The target was the bacterial ATP-dependent Clp protease adapter protein ClpS.

Target sequence: MQTKKSSQTKIKIKDFKPNLFKVLLLNDDVTTMDFVVMILINVFNKNQDEAINLMLKIHELGSAVCGIYTKDIAQTKQMEVINLAKKFGFPLKCILKEE

Starting antibody Fv, with VH and VL each numbered sequentially: VH: EVQLVESGGGLVQPGGSLRLSCAASGFIFFIYRMNWVRQAPGKGLEWVGEIMIKHAGSTTHYAESVKGRFTISRDDSKNSLYLQMNSLKTEDTAVYYCARQSEYSHRIRNGRLLEFPWGQGTTVTVSS VL: DIVMTQTPLSLSVTPGQPASISCKSSQSLLNSYGRTYLNWVLQKPGQSPQRLIYEVSNRDSGVPDRFSGSGSGTDFTLKISRVEAEDVGVYYCMQTLGPLTFGQGTKLEIK

The two are predicted to dock like this:
Amino acid sequence: MQTKKSSQTKIKIKDFKPNLFKVLLLNDDVTTMDFVVMILINVFNKNQDEAINLMLKIHELGSAVCGIYTKDIAQTKQMEVINLAKKFGFPLKCILKEE
Amino acid sequence: EVQLVESGGGLVQPGGSLRLSCAASGFIFFIYRMNWVRQAPGKGLEWVGEIMIKHAGSTTHYAESVKGRFTISRDDSKNSLYLQMNSLKTEDTAVYYCARQSEYSHRIRNGRLLEFPWGQGTTVTVSS
Amino acid sequence: DIVMTQTPLSLSVTPGQPASISCKSSQSLLNSYGRTYLNWVLQKPGQSPQRLIYEVSNRDSGVPDRFSGSGSGTDFTLKISRVEAEDVGVYYCMQTLGPLTFGQGTKLEIK
Repeated sequence: MQTKKSSQTKIKIKDFKPNLFKVLLLNDDVTTMDFVVMILINVFNKNQDEAINLMLKIHELGSAVCGIYTKDIAQTKQMEVINLAKKFGFPLKCILKEE
Repeated sequence: EVQLVESGGGLVQPGGSLRLSCAASGFIFFIYRMNWVRQAPGKGLEWVGEIMIKHAGSTTHYAESVKGRFTISRDDSKNSLYLQMNSLKTEDTAVYYCARQSEYSHRIRNGRLLEFPWGQGTTVTVSS
Repeated sequence: DIVMTQTPLSLSVTPGQPASISCKSSQSLLNSYGRTYLNWVLQKPGQSPQRLIYEVSNRDSGVPDRFSGSGSGTDFTLKISRVEAEDVGVYYCMQTLGPLTFGQGTKLEIK
């Protein structure tokens, strides 16, 4: 029977604050506003009033933050937007910015 | 696929009431301004009224010929548009269509594009 | 209300010949952003109306290129370069700058 020498290692549990990323939609001259509303509801879980307000903000200001997530979730949201925009033939751009 | 289906038409005596419905599918109903348009037999197209989106307060506007007698409402949870017609007159005899209108343009917010297809219409006959 | 006036109200055209319909509005249909809210609509016999032209000159999807629209301000024209039997119906101009209004309609018949 092998007896292993045990060692006591002090484990420091570091406070973890994950980096958050803003997910933005950018305005363009081709993507329809009803498509943007669909994205905001189905990908970003906005209610109807929030989706309309954000769609108007994108149109008027050129872009808007549609959500803030951890990196993995933000990348997933970005890819969902890209895939839907491709499927419907729109040039809608979706970018990430570290908060 | 976009679909609009009108219903509730029929024969009614002058002074009577009817309620028309328009069932919508295949698009995001709550962002569209909705219109009622009618066509009397052998006549042209006549706008009846509109209802704005809920975000804009669901404000309604009516043609002078129906103001005070007709009421437009919408239920976004049921994707439905309604026309309550009271104090009906023989001149209200028509095929009634619902039509969606884009509240926002691709580039400019104040553009409004009337979208197609309309529904097939529902016939209202007001006969004494 | 913006009044839309069409001329003529009736056309009888031999197949293959051109047709032209005029529409005049009581006020300019140009908005402050440079868009003109004039549309052409066709109602074929027994059918609901369908869009032909939006914003003066843009053909809707599936509309043959023999249909063309032109004009500006208050004066607009729909042209059919070579009328075909399937073009029979009533043509309306309409505006979407304000509450919807329609021209009286132009009935196109084949002679």

All structures and outcomes described here were predicted computationally, and none was verified by experiment.

The first design carried VH I28L in CDR-H1, where isoleucine had rested against target M38. It outperformed the starting antibody in silico and became the parent. Leucine kept the contact with M38 and also reached target D34 and V37. Since the two side chains are isomers, the benefit probably came from shape, with leucine's more distal branch fitting this helical surface better.

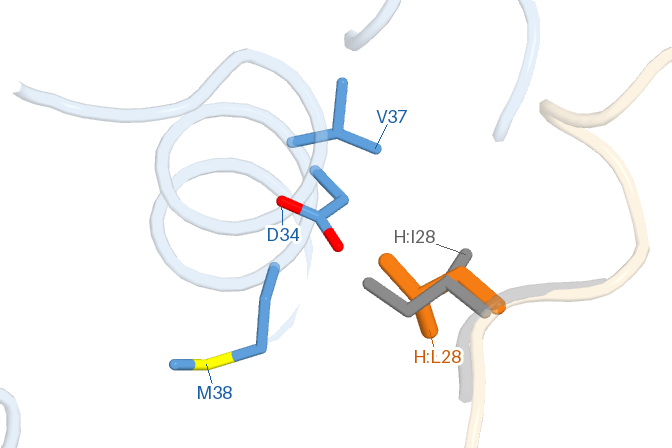
VH I28L beside target D34, V37 and M38, with the old side chain in gray, the new one in orange and target residues in blue. Here and below, any dashes link polar atoms that lie close in one sampled model; some don't hold up in repeat predictions, and the text doesn't count them.

VH I108K placed a positive charge in CDR-H3, replacing an isoleucine that lay against target M33 and H59. Predicted affinity was essentially unchanged, and the parent was kept. The lysine only grazed target N27 and D29, while VH I31 lost contact with target V37. The isoleucine's packing was apparently dispensable here, or else was offset by bringing a cation near the target's aspartate.

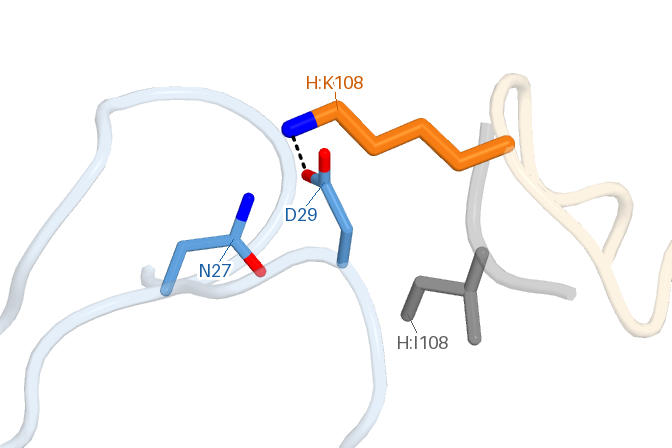
VH I108K with target N27 and D29, the parent superimposed on the new pose.

The neighboring arginine, which made only glancing contact with target D29, was changed in VH R107N. This design performed about as well as the parent in silico and was not carried forward. Asparagine formed a hydrogen bond to D29, but such a bond may yield little when both partners must give up water to make it.

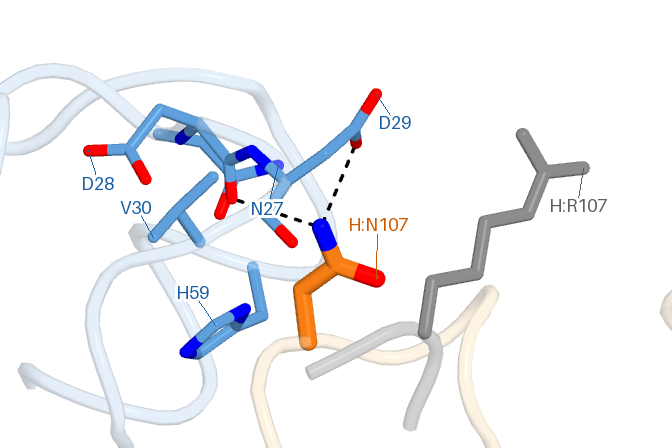
VH R107N with target N27, D28, D29, V30 and H59.

In CDR-H2, VH H55T replaced a histidine that lay against target D49 and I52 and hydrogen-bonded to target N53. Predicted affinity fell sharply, so the histidine stayed. Threonine retained only the contact with I52. Although it can form hydrogen bonds, it was probably too short to reach across the site as the imidazole ring had.

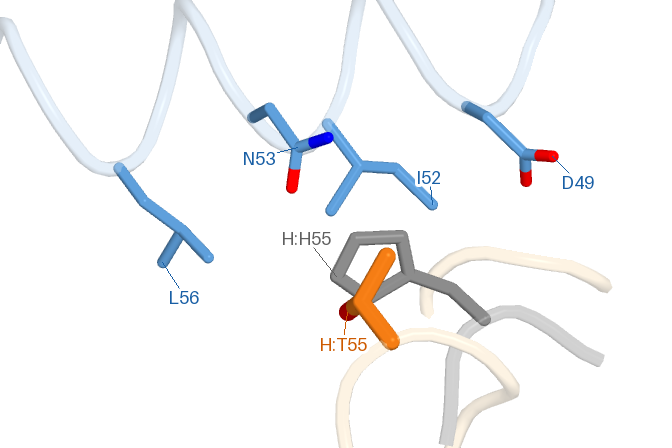
VH H55T with target D49, I52, N53 and L56.

VH F30Q altered a CDR-H1 phenylalanine whose ring sat among target V37, I41, Q48 and I52. The change was predicted to impair binding severely and was set aside. Glutamine touched only I52, and the antibody adopted a different pose. A flexible, polar amide seemed a poor substitute for a broad ring on this largely hydrophobic patch.

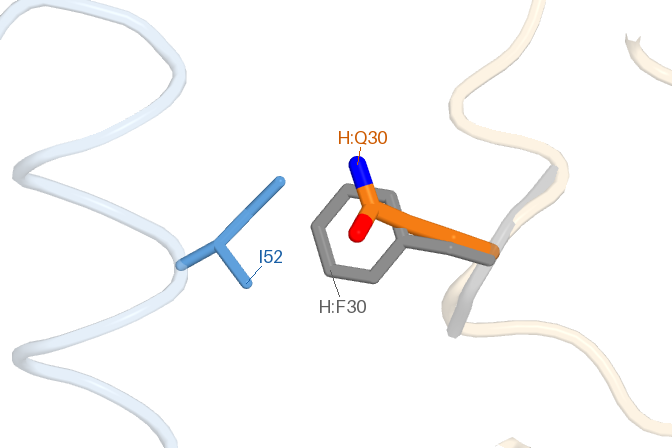
VH F30Q with target I52, the parent superimposed on the new pose.

VH H55Y exchanged one aromatic ring for another at the position contacting target D49, I52 and N53. The design underperformed the parent by a wide margin in silico and was dropped. It could not be placed reliably on the target, so its contacts were uncertain. Tyrosine is longer than histidine and carries its polar group farther out, which may have been incompatible with the hydrogen bond to N53.

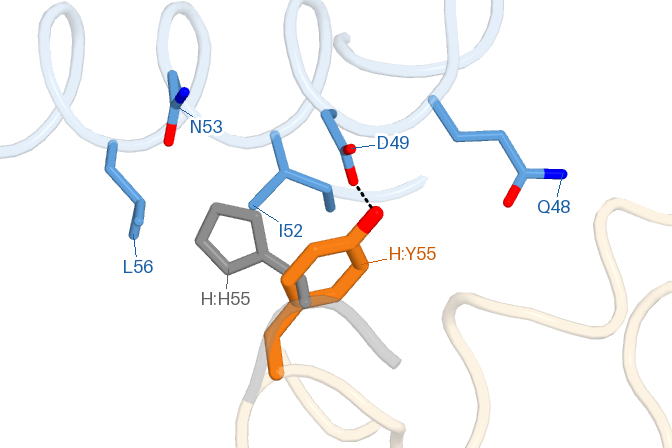
VH H55Y with target Q48, D49, I52, N53 and L56.

With VH F30L, an aliphatic side chain took the place of the ring lying on target V37, I41, Q48 and I52. Predicted affinity fell steeply, and the parent stood. No dependable binding geometry emerged. Taken with the glutamine result, this suggested that the patch required the size or flatness of phenylalanine as well as its hydrophobicity.

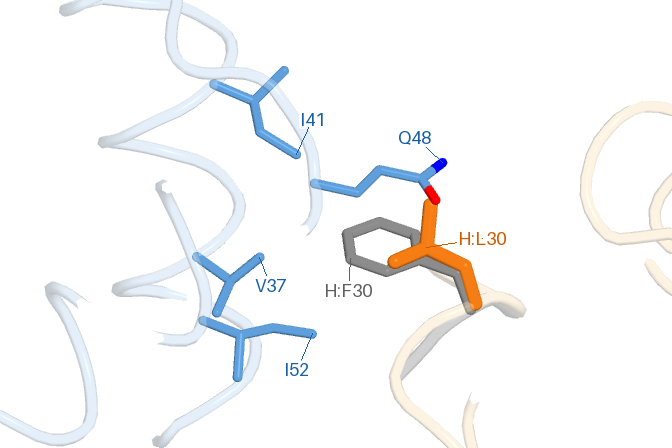
VH F30L superimposed on the parent's pose, with target V37, I41, Q48 and I52.

VH L113D introduced a carboxylate into CDR-H3, where leucine had made no persistent contact with the target. The change was predicted to improve binding, and this design became the parent. Aspartate had no stable partner on the target in this model either, but the pose shifted: VH R107 gained a salt bridge to target E60, and VH N110 settled against target D29. The benefit therefore appeared indirect, perhaps arising from how the loop was presented.

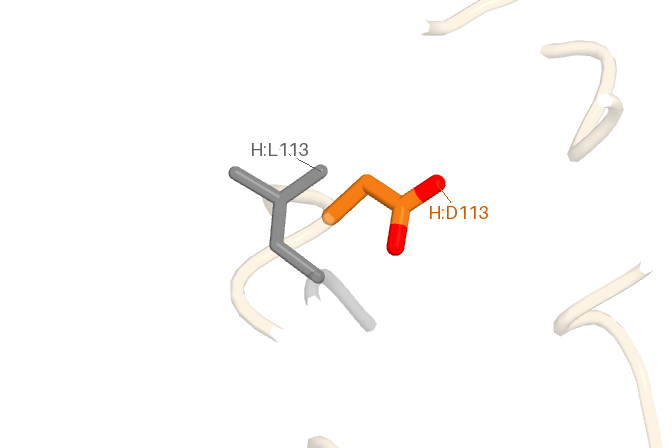
VH L113D, with no target residue near enough to be shown.

On this background, VH F30I put a β-branched side chain in place of the phenylalanine that contacted target V37, I41, Q48 and I52. The design greatly underperformed in silico, and phenylalanine was retained. The modelled pose was too uncertain for its contacts to be interpreted. As with leucine, a smaller nonpolar group presumably could not cover the surface spanned by the ring.

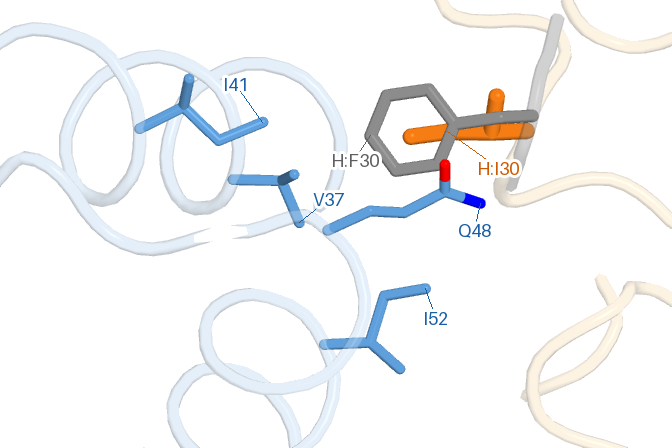
VH F30I with target V37, I41, Q48 and I52.

VH G111K added a long, cationic side chain at a CDR-H3 glycine that had no lasting contact with the target. Predicted affinity rose, making this design the new parent. The lysine did not steadily engage the target itself. Elsewhere, the backbone of VH L28 gained a hydrogen bond to target D34, and VH R107 packed against target L56 and E60, while VH Y104 lost its packing with target I52 and VH N110 with target D29. Replacing glycine may have restricted the loop to a more favorable shape, though these mixed contact changes did not establish a cause.

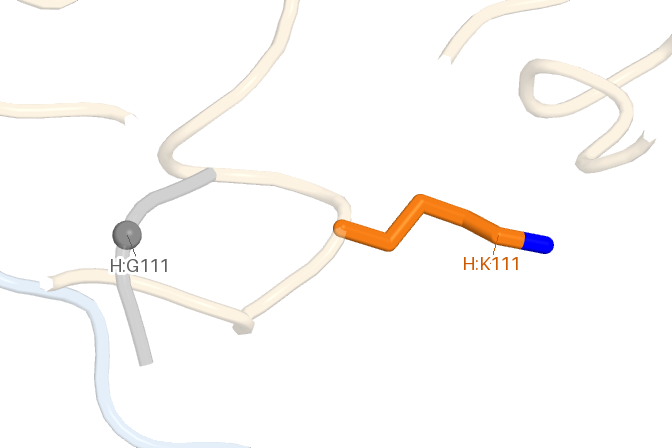
VH G111K, with the parent superimposed on the new pose and no target residue close enough to draw.

VH R107I exchanged charge for hydrophobicity at the arginine that now lay along target L56 and E60 and formed a salt bridge with the latter. Predicted affinity held roughly steady, and the parent was retained. Isoleucine touched both residues without the salt bridge. VH N110 gained a hydrogen bond to the backbone of target V30, whereas VH I31 lost target V37 and VH I108 lost target L56. Like the earlier asparagine design, this implied that the positive charge was not essential.

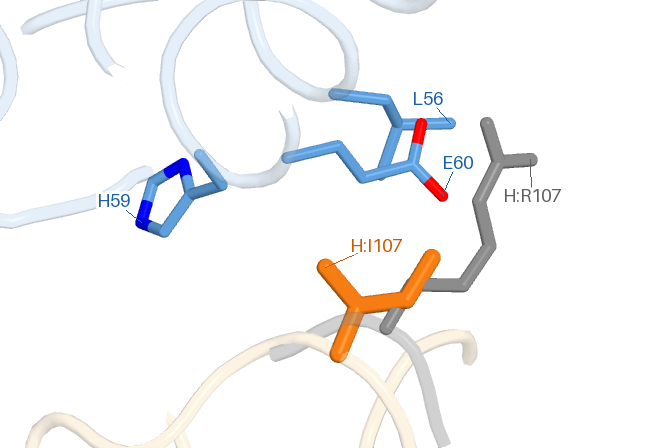
VH R107I with target L56, H59 and E60.

VH L28N substituted an amide of similar shape for the leucine, which in this parent touched target D34 and V37 and bonded to D34 through its backbone. The change was predicted to impair binding greatly and was not kept. Asparagine preserved the backbone bond and added hydrogen bonds to both the side chain and backbone of D34, but lost V37. Packing was also rearranged elsewhere, with VH R107 and I108 both leaving target L56. The new polar interactions apparently could not repay the cost of desolvation and lost nonpolar contact.

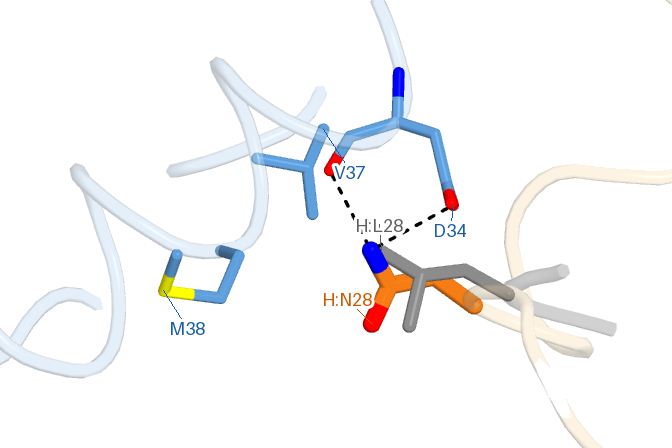
VH L28N with target D34, V37 and M38.

Also in CDR-H1, VH I31E replaced an isoleucine nestled among target M33, D34, V37 and I52. This design fell far below the parent in predicted affinity and was discarded. No trustworthy pose was obtained. A likely difficulty was the placement of a carboxylate among nonpolar side chains and beside the negative charge of D34.

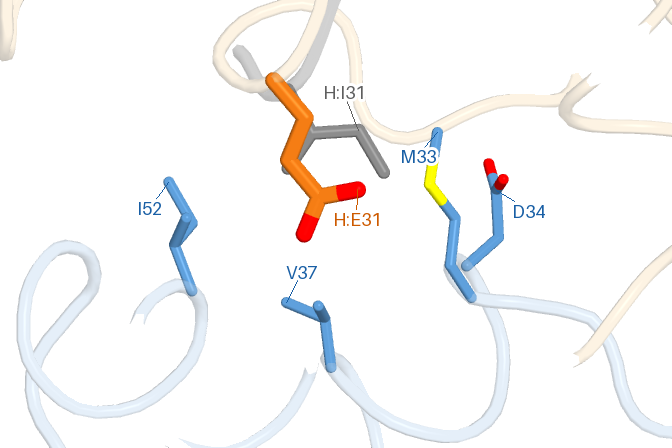
VH I31E superimposed on the parent's pose, with target M33, D34, V37 and I52.

VH H55L put a nonpolar side chain where histidine touched target D49, I52 and N53 and hydrogen-bonded to N53. It underperformed substantially in silico, leaving the parent in place. Leucine still met D49 and I52 but no longer engaged N53, and other loops showed both gains and losses of contact. Together with threonine and tyrosine, it pointed to a need for a compact ring with a precisely placed hydrogen-bonding atom.

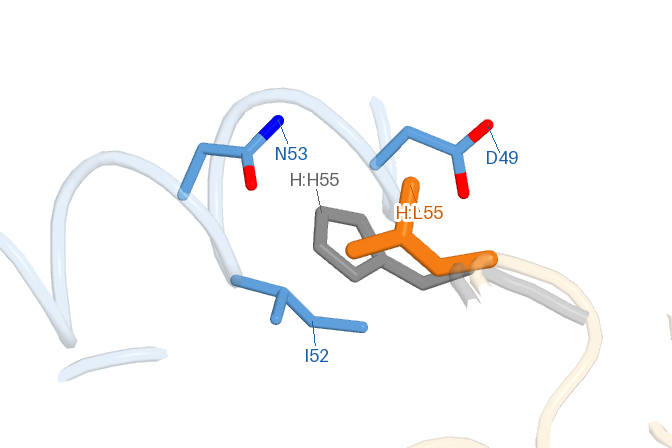
VH H55L with target D49, I52 and N53.

VH D113I returned a hydrophobic residue to position 113. In the current parent, the aspartate had come to lie against target T32 and M33 and hydrogen-bonded to the M33 backbone, despite the nearby like charge of target D34. Predicted affinity fell a long way, and aspartate was kept. Isoleucine made no sustained target contact, the pose shifted, and the losses included the backbone bond from VH L28 to D34 and the packing of VH Y32 on M33. Aspartate had now surpassed both leucine and isoleucine, possibly because it helped to seat CDR-H3, although its direct bond was not present in every model.

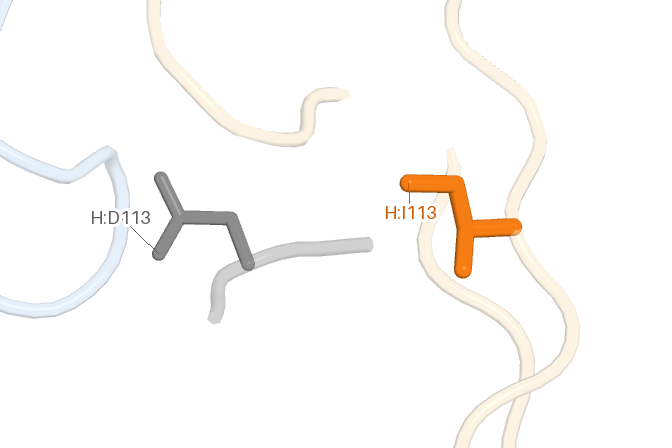
VH D113I, with the parent superimposed on the new pose and no target residue within drawing range.

VH L28Y introduced a large aromatic side chain in place of the leucine adjoining target D34 and V37. The change was predicted to impair binding strongly and was not adopted. Tyrosine maintained those contacts and the backbone hydrogen bond, and also reached target M38, so the local contacts did not explain the result. In CDR-H3, however, VH I108 lost target L56 and VH N110 lost its bond to the backbone of target T31. The added bulk may have disturbed the fit elsewhere in the interface.

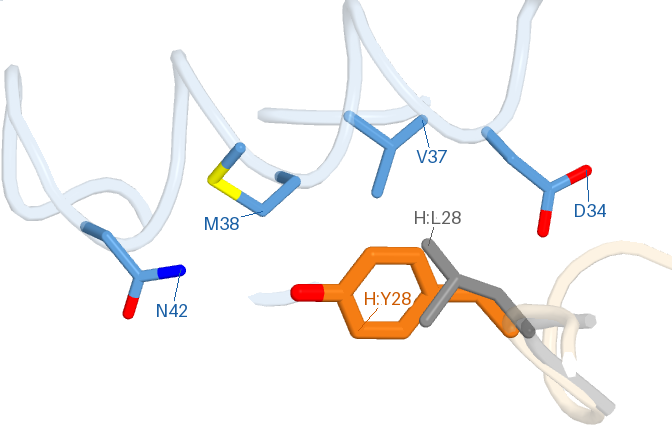
VH L28Y with target D34, V37, M38 and N42.

The best design overall combined VH I28L, G111K and L113D with an unchanged VL. It far outperformed the starting antibody in silico, and its interface was predicted with confidence.

Final sequence: VH: EVQLVESGGGLVQPGGSLRLSCAASGFLFFIYRMNWVRQAPGKGLEWVGEIMIKHAGSTTHYAESVKGRFTISRDDSKNSLYLQMNSLKTEDTAVYYCARQSEYSHRIRNKRDLEFPWGQGTTVTVSS VL: DIVMTQTPLSLSVTPGQPASISCKSSQSLLNSYGRTYLNWVLQKPGQSPQRLIYEVSNRDSGVPDRFSGSGSGTDFTLKISRVEAEDVGVYYCMQTLGPLTFGQGTKLEIK

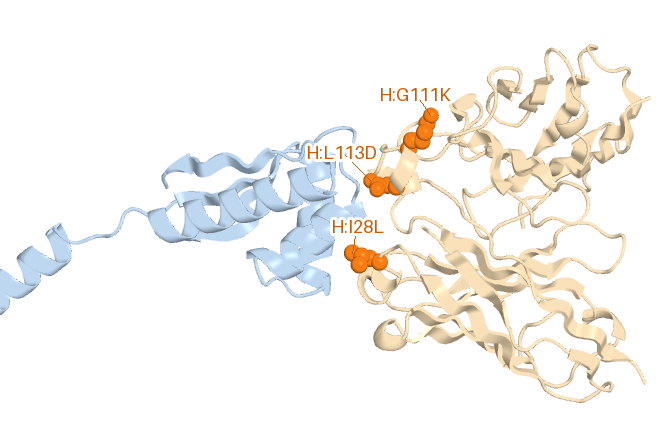
The whole final complex, with the target in pale blue, the antibody in pale orange and the side chains that differ from the start as orange spheres.

Against ClpS, the predictions favored a binder that covered the helical surface around target M33, V37, I41 and I52 with closely fitting nonpolar side chains. CDR-H1 supplied these through an aromatic phenylalanine at VH 30, an isoleucine at VH 31 and a medium-sized leucine at VH 28. Hydrogen bonds bordered this patch, running to target N53 from VH H55, for which no tested substitute sufficed, and to target D34 from the VH L28 backbone and from VH Y32, which was never varied.

In CDR-H3, the models preferred aspartate at VH 113, near the backbone of target M33, and lysine over glycine at VH 111, probably for an indirect effect on the loop. VH 107 and 108 tolerated the changes tried. The choices to avoid, by these predictions, were aliphatic or polar replacements for the ring at VH 30, a negative charge at VH 31, a small amide or bulky ring at VH 28, loss of the histidine at VH 55, and a branched hydrophobic residue at VH 113. An extra hydrogen bond or contact did not by itself raise predicted affinity, which appeared to depend more on how well the loops fitted the target together.